# Editing an antibody Fv against the edge of the HPr β-sheet

A strand edge is a demanding site for an antibody: it exposes backbone groups that need hydrogen-bond partners, while the side chains around it compete for water. On the phosphocarrier protein HPr from Pseudomonadota, the site also mixes acidic and basic residues with scattered nonpolar surface.

Target sequence: MIKKKLTITNQLGLHARASMKLHDLANRFESRVNIQTSTTCIDAKDILEIMSLAASKGSDITLTCDGPDEKSAINDISRLIENKFDEE

Starting Fv: VH: EVQLVESGGGLVQPGGSLRLSCAASGFTYDDFSFHWVRQAPGKGLEWVAYIFDGSAFISYADSVKGRFTISADTSKNTAYLQMNSLRAEDTAVYYCAREEWVEQGEGYYESTKYFTYWGQGTLVTVSS VL: DIQMTQSPSSLSASVGDRVTITCRASQSISDYLAWYQQKPGKAPKLLIYSASSLQSGVPSRFSGSRSGTDFTLTISSLQPEDFATYYCQQYYRAPFTFGQGTKVEIK

In silico complex, binder last:
Amino acid sequence: MIKKKLTITNQLGLHARASMKLHDLANRFESRVNIQTSTTCIDAKDILEIMSLAASKGSDITLTCDGPDEKSAINDISRLIENKFDEE
Amino acid sequence: EVQLVESGGGLVQPGGSLRLSCAASGFTYDDFSFHWVRQAPGKGLEWVAYIFDGSAFISYADSVKGRFTISADTSKNTAYLQMNSLRAEDTAVYYCAREEWVEQGEGYYESTKYFTYWGQGTLVTVSS
Amino acid sequence: DIQMTQSPSSLSASVGDRVTITCRASQSISDYLAWYQQKPGKAPKLLIYSASSLQSGVPSRFSGSRSGTDFTLTISSLQPEDFATYYCQQYYRAPFTFGQGTKVEIK
Repeated sequence: MIKKKLTITNQLGLHARASMKLHDLANRFESRVNIQTSTTCIDAKDILEIMSLAASKGSDITLTCDGPDEKSAINDISRLIENKFDEE
Repeated sequence: EVQLVESGGGLVQPGGSLRLSCAASGFTYDDFSFHWVRQAPGKGLEWVAYIFDGSAFISYADSVKGRFTISADTSKNTAYLQMNSLRAEDTAVYYCAREEWVEQGEGYYESTKYFTYWGQGTLVTVSS
Repeated sequence: DIQMTQSPSSLSASVGDRVTITCRASQSISDYLAWYQQKPGKAPKLLIYSASSLQSGVPSRFSGSRSGTDFTLTISSLQPEDFATYYCQQYYRAPFTFGQGTKVEIK
């Protein structure tokens, strides 16, 4: 299991398009992928759970990956988030 | 110093319930991973369940799915195993086990996934 | 589920003997394999991680190796304190299955 603390920095946060990009990327990996705030933990392979998180710009999250490809998963997913979901 | 102390073992009839506890000390807040491993008398080790990061990830062995529930209370640094619908084949010493967490740089933390730390075990006997 | 087949189930050896214990995974697990030692009435103790890495405080007479899905624990010169049961465990994916164990006894 590997985890990384991140901050949402894109203007629209985890809106529908950003959430779909996260969902699609997370589903490329065998590892389980969770995103956690101070109050909520969601499965990043479930688009409805991602949308329910409603994370806005400035939200602190913890990305957690667990599985055989966890290092690739956390690297690629954290890069997507750090690159503002390729929207800016 | 890292310590794990199991409690809550005892004698129970088939179909009964027990709750095991694993109290941890000497671990940091970011090390919320607990495993349960059991050993039937004269038998080998069997991994039972894990919980990571409070409830972020939970997994069970097929032999206990639907009957056992793992949980953690992070404020008490304690893991629990609620065992329901107990069967004779659940008779075992139950160990609490934990891995190490290592900072990998660049804000990453990684679980070693192998068990560096073990408690003393608590005996559960399921018998009429 | 990944099955771990450990052999032999028991062996008898004398102090000073070289001991070899094998463990086979039912599928690729990379190097995600650990070896544990357990003495009667005690919790297991970690010996080897990542197939071949020696845990801190473990004597250098213990070694581990991998060839594909076959893993080996070797004790180069058996000591009196090494009479115990040894287990392999994969930690590639849950459920984190153990081998059946190998009991090393005094000849």

All structures are models, and every statement about binding is a prediction drawn from them, not a measurement. H: and L: mark the binder's heavy and light chains, numbered sequentially along each chain; residues without a prefix belong to HPr. Each round edits the reference, the best design so far.

At the start, CDR-H3 pairs with the backbone of HPr's first strand, CDR-H2 lies across the sheet, and CDR-L3 reaches the loops at E30 and P68.

## The polar rim and the surroundings of M1

Round 1 makes the edit L:R93K, replacing an arginine that forms a salt bridge with E30. For binding to HPr, the edit is predicted to be neutral. The lysine holds no stable contact, while H:G107 gains a backbone hydrogen bond with K5. The salt bridge may contribute little, or its loss may be offset.

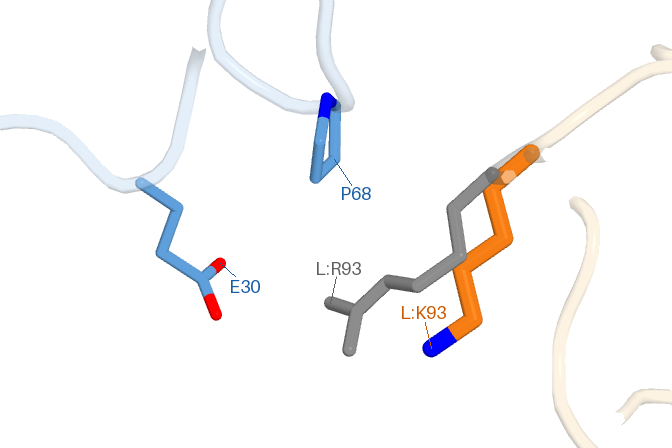
L:R93K beside E30 and P68, with the old side chain in gray, the new one in orange and target residues in blue. Here and below, any dashes link polar atoms that lie close in one sampled model; the discussion ignores those that don't recur across predictions.

Round 2 introduces H:S59A at a serine that only grazes R32. Set against the reference, the variant is an equivalent binder in the model. Alanine makes no lasting contact, so the hydroxyl appears dispensable.

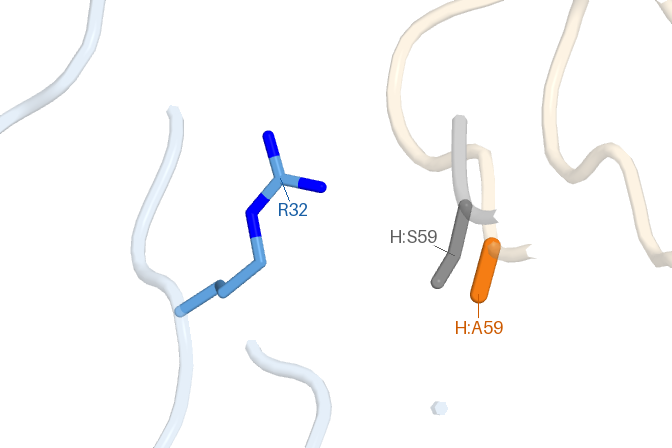
H:S59A, shown with R32.

Round 3 combines H:Y50F, L:Y92W and L:R93Y. The original residues respectively hydrogen-bond to R32 and D66, rest against P68, and pair with E30. Predicted binding is on par with that of the reference. H:F50 packs against M1, both light-chain positions disengage, and the H:D53–K3 salt bridge and the packing of H:S111 on M1 disappear. New nonpolar contact may compensate, although the individual effects cannot be separated.

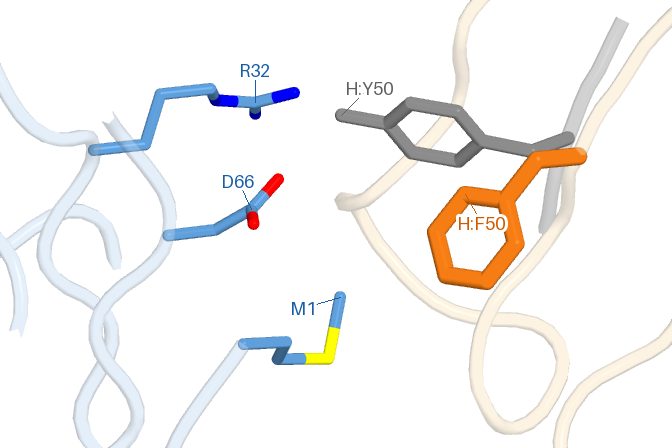
H:Y50F among M1, R32 and D66.

Round 4 tests H:K113Q, removing a salt bridge with E70. The edit makes the Fv bind no differently in the prediction. Glutamine only brushes M1 and D66, and H:D53 again loses K3. These ion pairs plausibly gain little over their interactions with water.

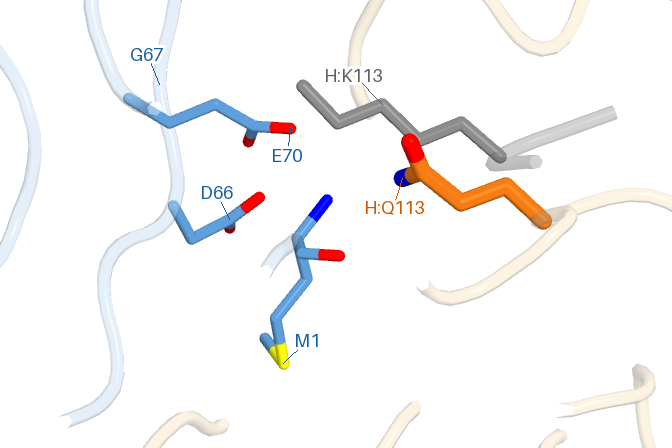
H:K113Q with M1, D66, G67 and E70.

Round 5 joins H:F52Q, H:S111T and L:Y92W. H:F52 and H:S111 both pack against M1, the serine also pairs with its backbone, and L:Y92 contacts P68. With these edits, predicted affinity falls. The model cannot place the complex reliably. Losing an aromatic ring or adding a branched side chain beside M1 could be responsible, but no edit is isolated.

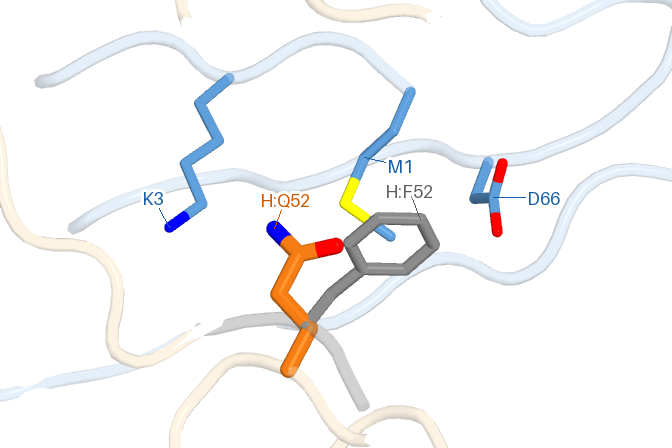
H:F52Q with M1, K3 and D66.

Round 6 examines H:Y50W, replacing the tyrosine that hydrogen-bonds to R32 and D66. Its computed effect on binding is neutral, so the starting design remains the reference. Tryptophan packs against M1, while the H:D53–K3, H:E110–I2 and L:Y92–P68 contacts lapse. As with phenylalanine, ring packing seems able to stand in for the hydroxyl's bonds.

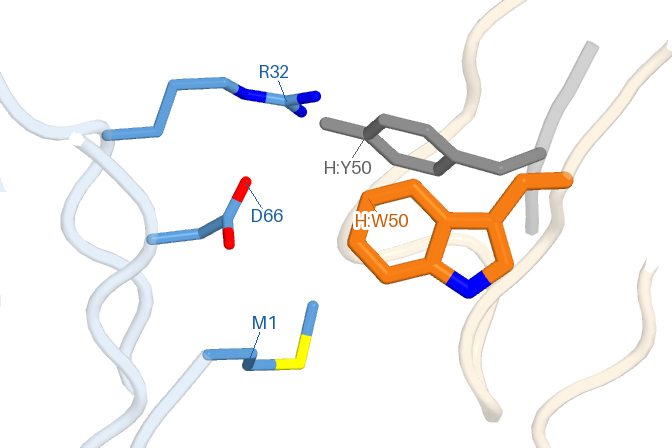
H:Y50W among M1, R32 and D66.

## The sheet face and the first strand

Round 7 pairs H:A56I with L:A94S. H:A56 makes a backbone hydrogen bond to N34, whereas L:A94 has no stable contact. The variant is a stronger predicted binder and becomes the reference. H:I56 packs against N34 and C41, and L:S94 stays unengaged. Elsewhere, H:G107 bonds to the K5 backbone and L:R93 reaches P68; H:D53 loses K3, and H:E110 leaves both K71 and the like-charged E70. Fuller coverage of the sheet by isoleucine is a reasonable explanation, though neither edit is tested alone.

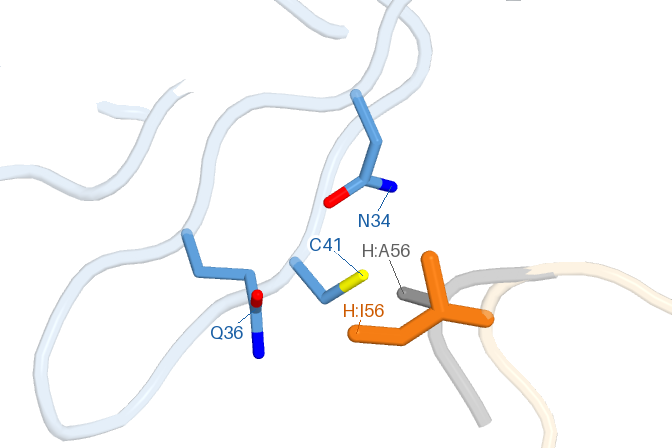
H:A56I with N34, Q36 and C41.

Round 8 applies H:F57L and H:S111N. The phenylalanine spans M1, R32, N34, T64 and D66, and the serine pairs with the M1 backbone. Modeled binding matches that of the reference. Leucine gives up N34 and T64, while asparagine keeps the pairing and adds packing and hydrogen bonding to M1. H:D53 replaces H:D31 as the partner of K3, H:Y108 meets I74, and H:E110 again approaches E70. Gains and losses may cancel.

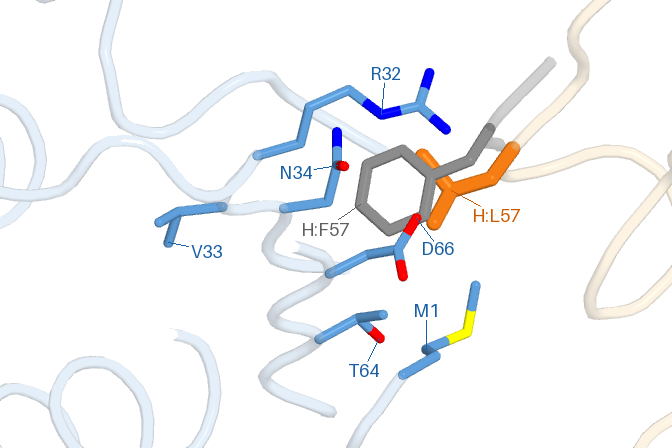
H:F57L with M1, R32, V33, N34, T64 and D66.

Round 9 makes H:S33T, at a CDR-H1 position with no persistent target contact. The edit is predicted to make the Fv bind better and is carried forward. Threonine lightly touches M1, H:D53 forms a salt bridge with K3, and H:K113 switches from D66 to E70. The added methyl group may tighten the enclosure of M1 or steady the neighboring loops.

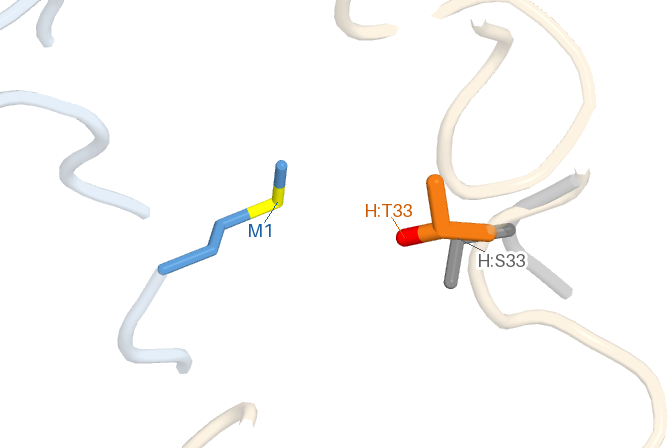
H:S33T, shown with M1.

Round 10 introduces H:S111V at the serine paired with the M1 backbone. Should the Fv carry this edit, its affinity is expected to fall sharply. No reliable pose emerges. Valine branches at the β-carbon, like the threonine of round 5 and unlike the tolerated asparagine, which suggests little room close to this backbone. It also lacks a polar group to offer M1.

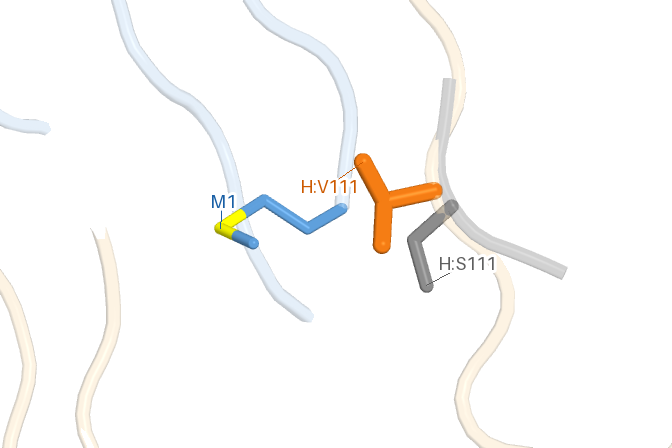
H:S111V, shown with M1.

Round 11 combines H:D30S, H:F52Y and L:F96Y. Only H:F52 has stable target contacts, against M1 and T64. The combination is predicted to be beneficial, and all three edits enter the reference. H:Y52 preserves the packing, L:Y96 just reaches D66, H:S30 remains unengaged, and the H:D53–K3 bridge is lost. These modest changes neither explain the gain nor single out an edit.

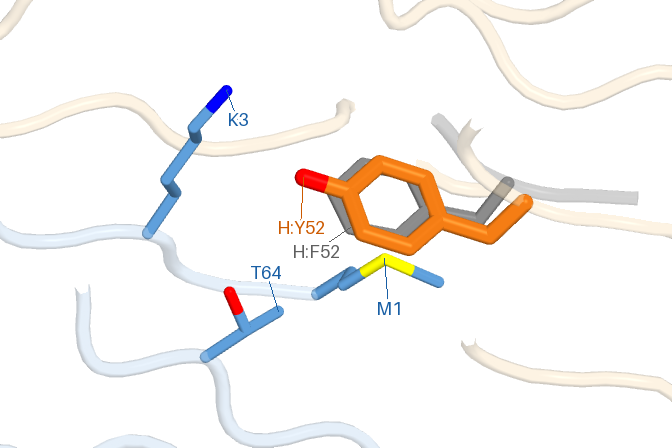
H:F52Y with M1, K3 and T64.

## The flanking loops and the central contacts

Round 12 tests H:Y29I, at a residue with no stable hold on HPr. The variant is computed to bind as well as the reference, which is retained. Isoleucine also makes no contact. H:S55 gains hydrogen bonds to N34, Q36 and T64, while the H:D31–K3, H:I56–N34 and L:Y92–P68 contacts drop out, apparently an even exchange.

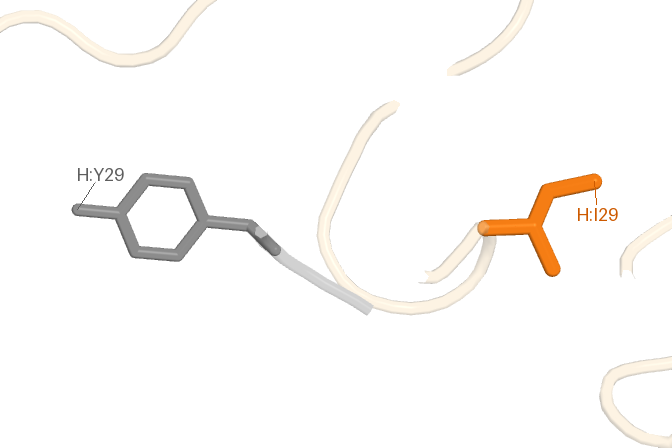
H:Y29I, with the old binder laid onto the new pose and no target residue near enough to draw.

Round 13 makes L:Y92W alone, replacing the tyrosine that lies against P68. Predicted binding is worse than that of the reference. Tryptophan still packs against P68, so the contacts do not account for the decline. The same edit belongs to the neutral combination of round 3, suggesting that its effect depends on its surroundings.

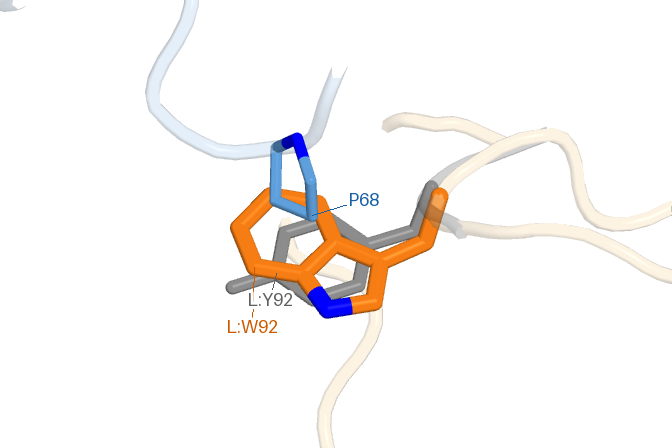
L:Y92W, shown with P68.

Round 14 couples H:F57Y with H:S111D. H:F57 covers M1, R32, V33, N34, T64 and D66, while H:S111 packs against M1 and hydrogen-bonds to its backbone. In the model, these edits make the Fv bind far worse. Tyrosine loses V33 but bonds to N34 and the T64 backbone; aspartate keeps the M1 contacts but sits near the like-charged E70. New H:D53–Q36 and H:Y108–S78 hydrogen bonds accompany the loss of H:I58–R32 and L:Y92–P68. Charge repulsion and the cost of dehydrating a carboxylate are plausible causes, although the tyrosine may contribute.

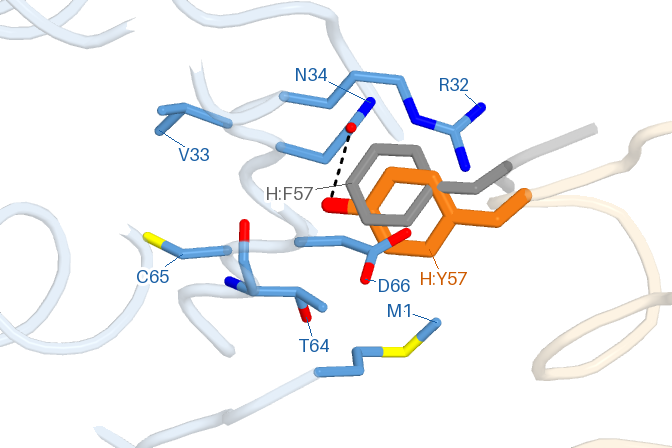
H:F57Y with M1, R32, V33, N34, T64, C65 and D66.

Round 15 introduces H:E103K at a CDR-H3 glutamate without stable target contacts. With this edit, predicted affinity rises, and the variant becomes the reference. Lysine likewise stays off the target, and H:Y109 stops packing against K3. The contacts offer no explanation; long-range electrostatics or a change in loop conformation may be involved.

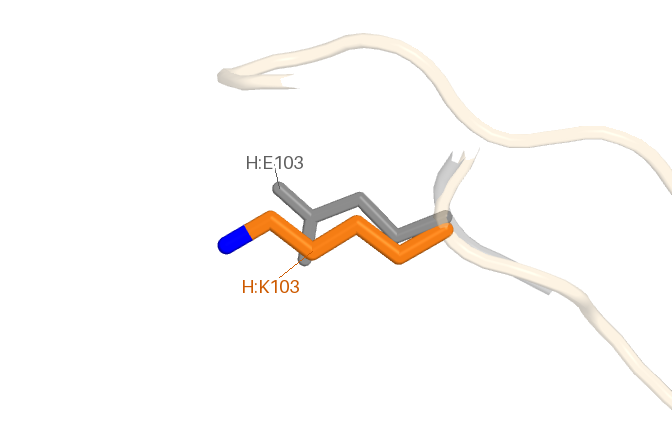
H:E103K, with no target residue near enough to draw.

## Requirements of the HPr site

The best design carries H:D30S, H:S33T, H:F52Y, H:A56I, H:E103K, L:A94S and L:F96Y. It is predicted to bind far better than the starting Fv, with a confidently modeled interface.

Final Fv: VH: EVQLVESGGGLVQPGGSLRLSCAASGFTYSDFTFHWVRQAPGKGLEWVAYIYDGSIFISYADSVKGRFTISADTSKNTAYLQMNSLRAEDTAVYYCAREEWVKQGEGYYESTKYFTYWGQGTLVTVSS VL: DIQMTQSPSSLSASVGDRVTITCRASQSISDYLAWYQQKPGKAPKLLIYSASSLQSGVPSRFSGSRSGTDFTLTISSLQPEDFATYYCQQYYRSPYTFGQGTKVEIK

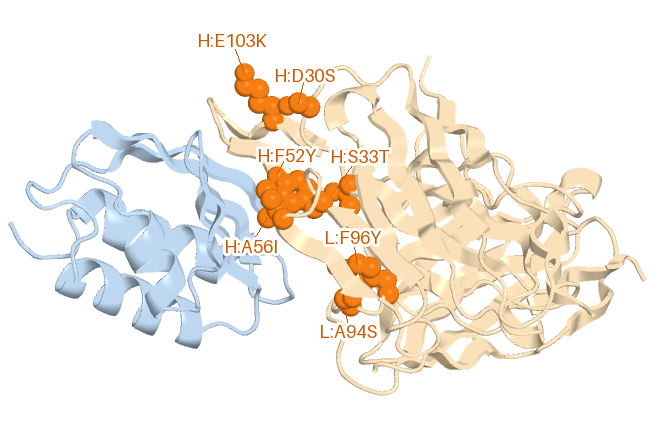
The final complex, with HPr in pale blue, the Fv in pale orange and side chains that differ from the start as orange spheres.

The predictions favor a binder that pairs with HPr's first strand and encloses M1. H:G107, H:Y109 and H:S111 bond to the backbone of K5, K3 and M1, while H:Y108 covers I2 and K4. Aromatic rings at H:52, H:57 and H:101 surround M1, with threonine preferred to serine at H:33. On the sheet, the favored arrangement has H:F57 spread between R32 and T64 and the nonpolar H:I56 over N34, Q36 and C41.

The rim appears more permissive. H:50 accepts other aromatic residues, and the salt bridges from L:R93 to E30 and H:K113 to E70 can each be lost without a predicted penalty. Tyrosine is preferred to tryptophan at L:92 beside P68, and lysine to glutamate at H:103.

The predictions argue for a small, uncharged polar residue at H:111. Valine should be avoided there, and threonine and aspartate are suspect, as is glutamine at H:52, although those three appear only in combinations.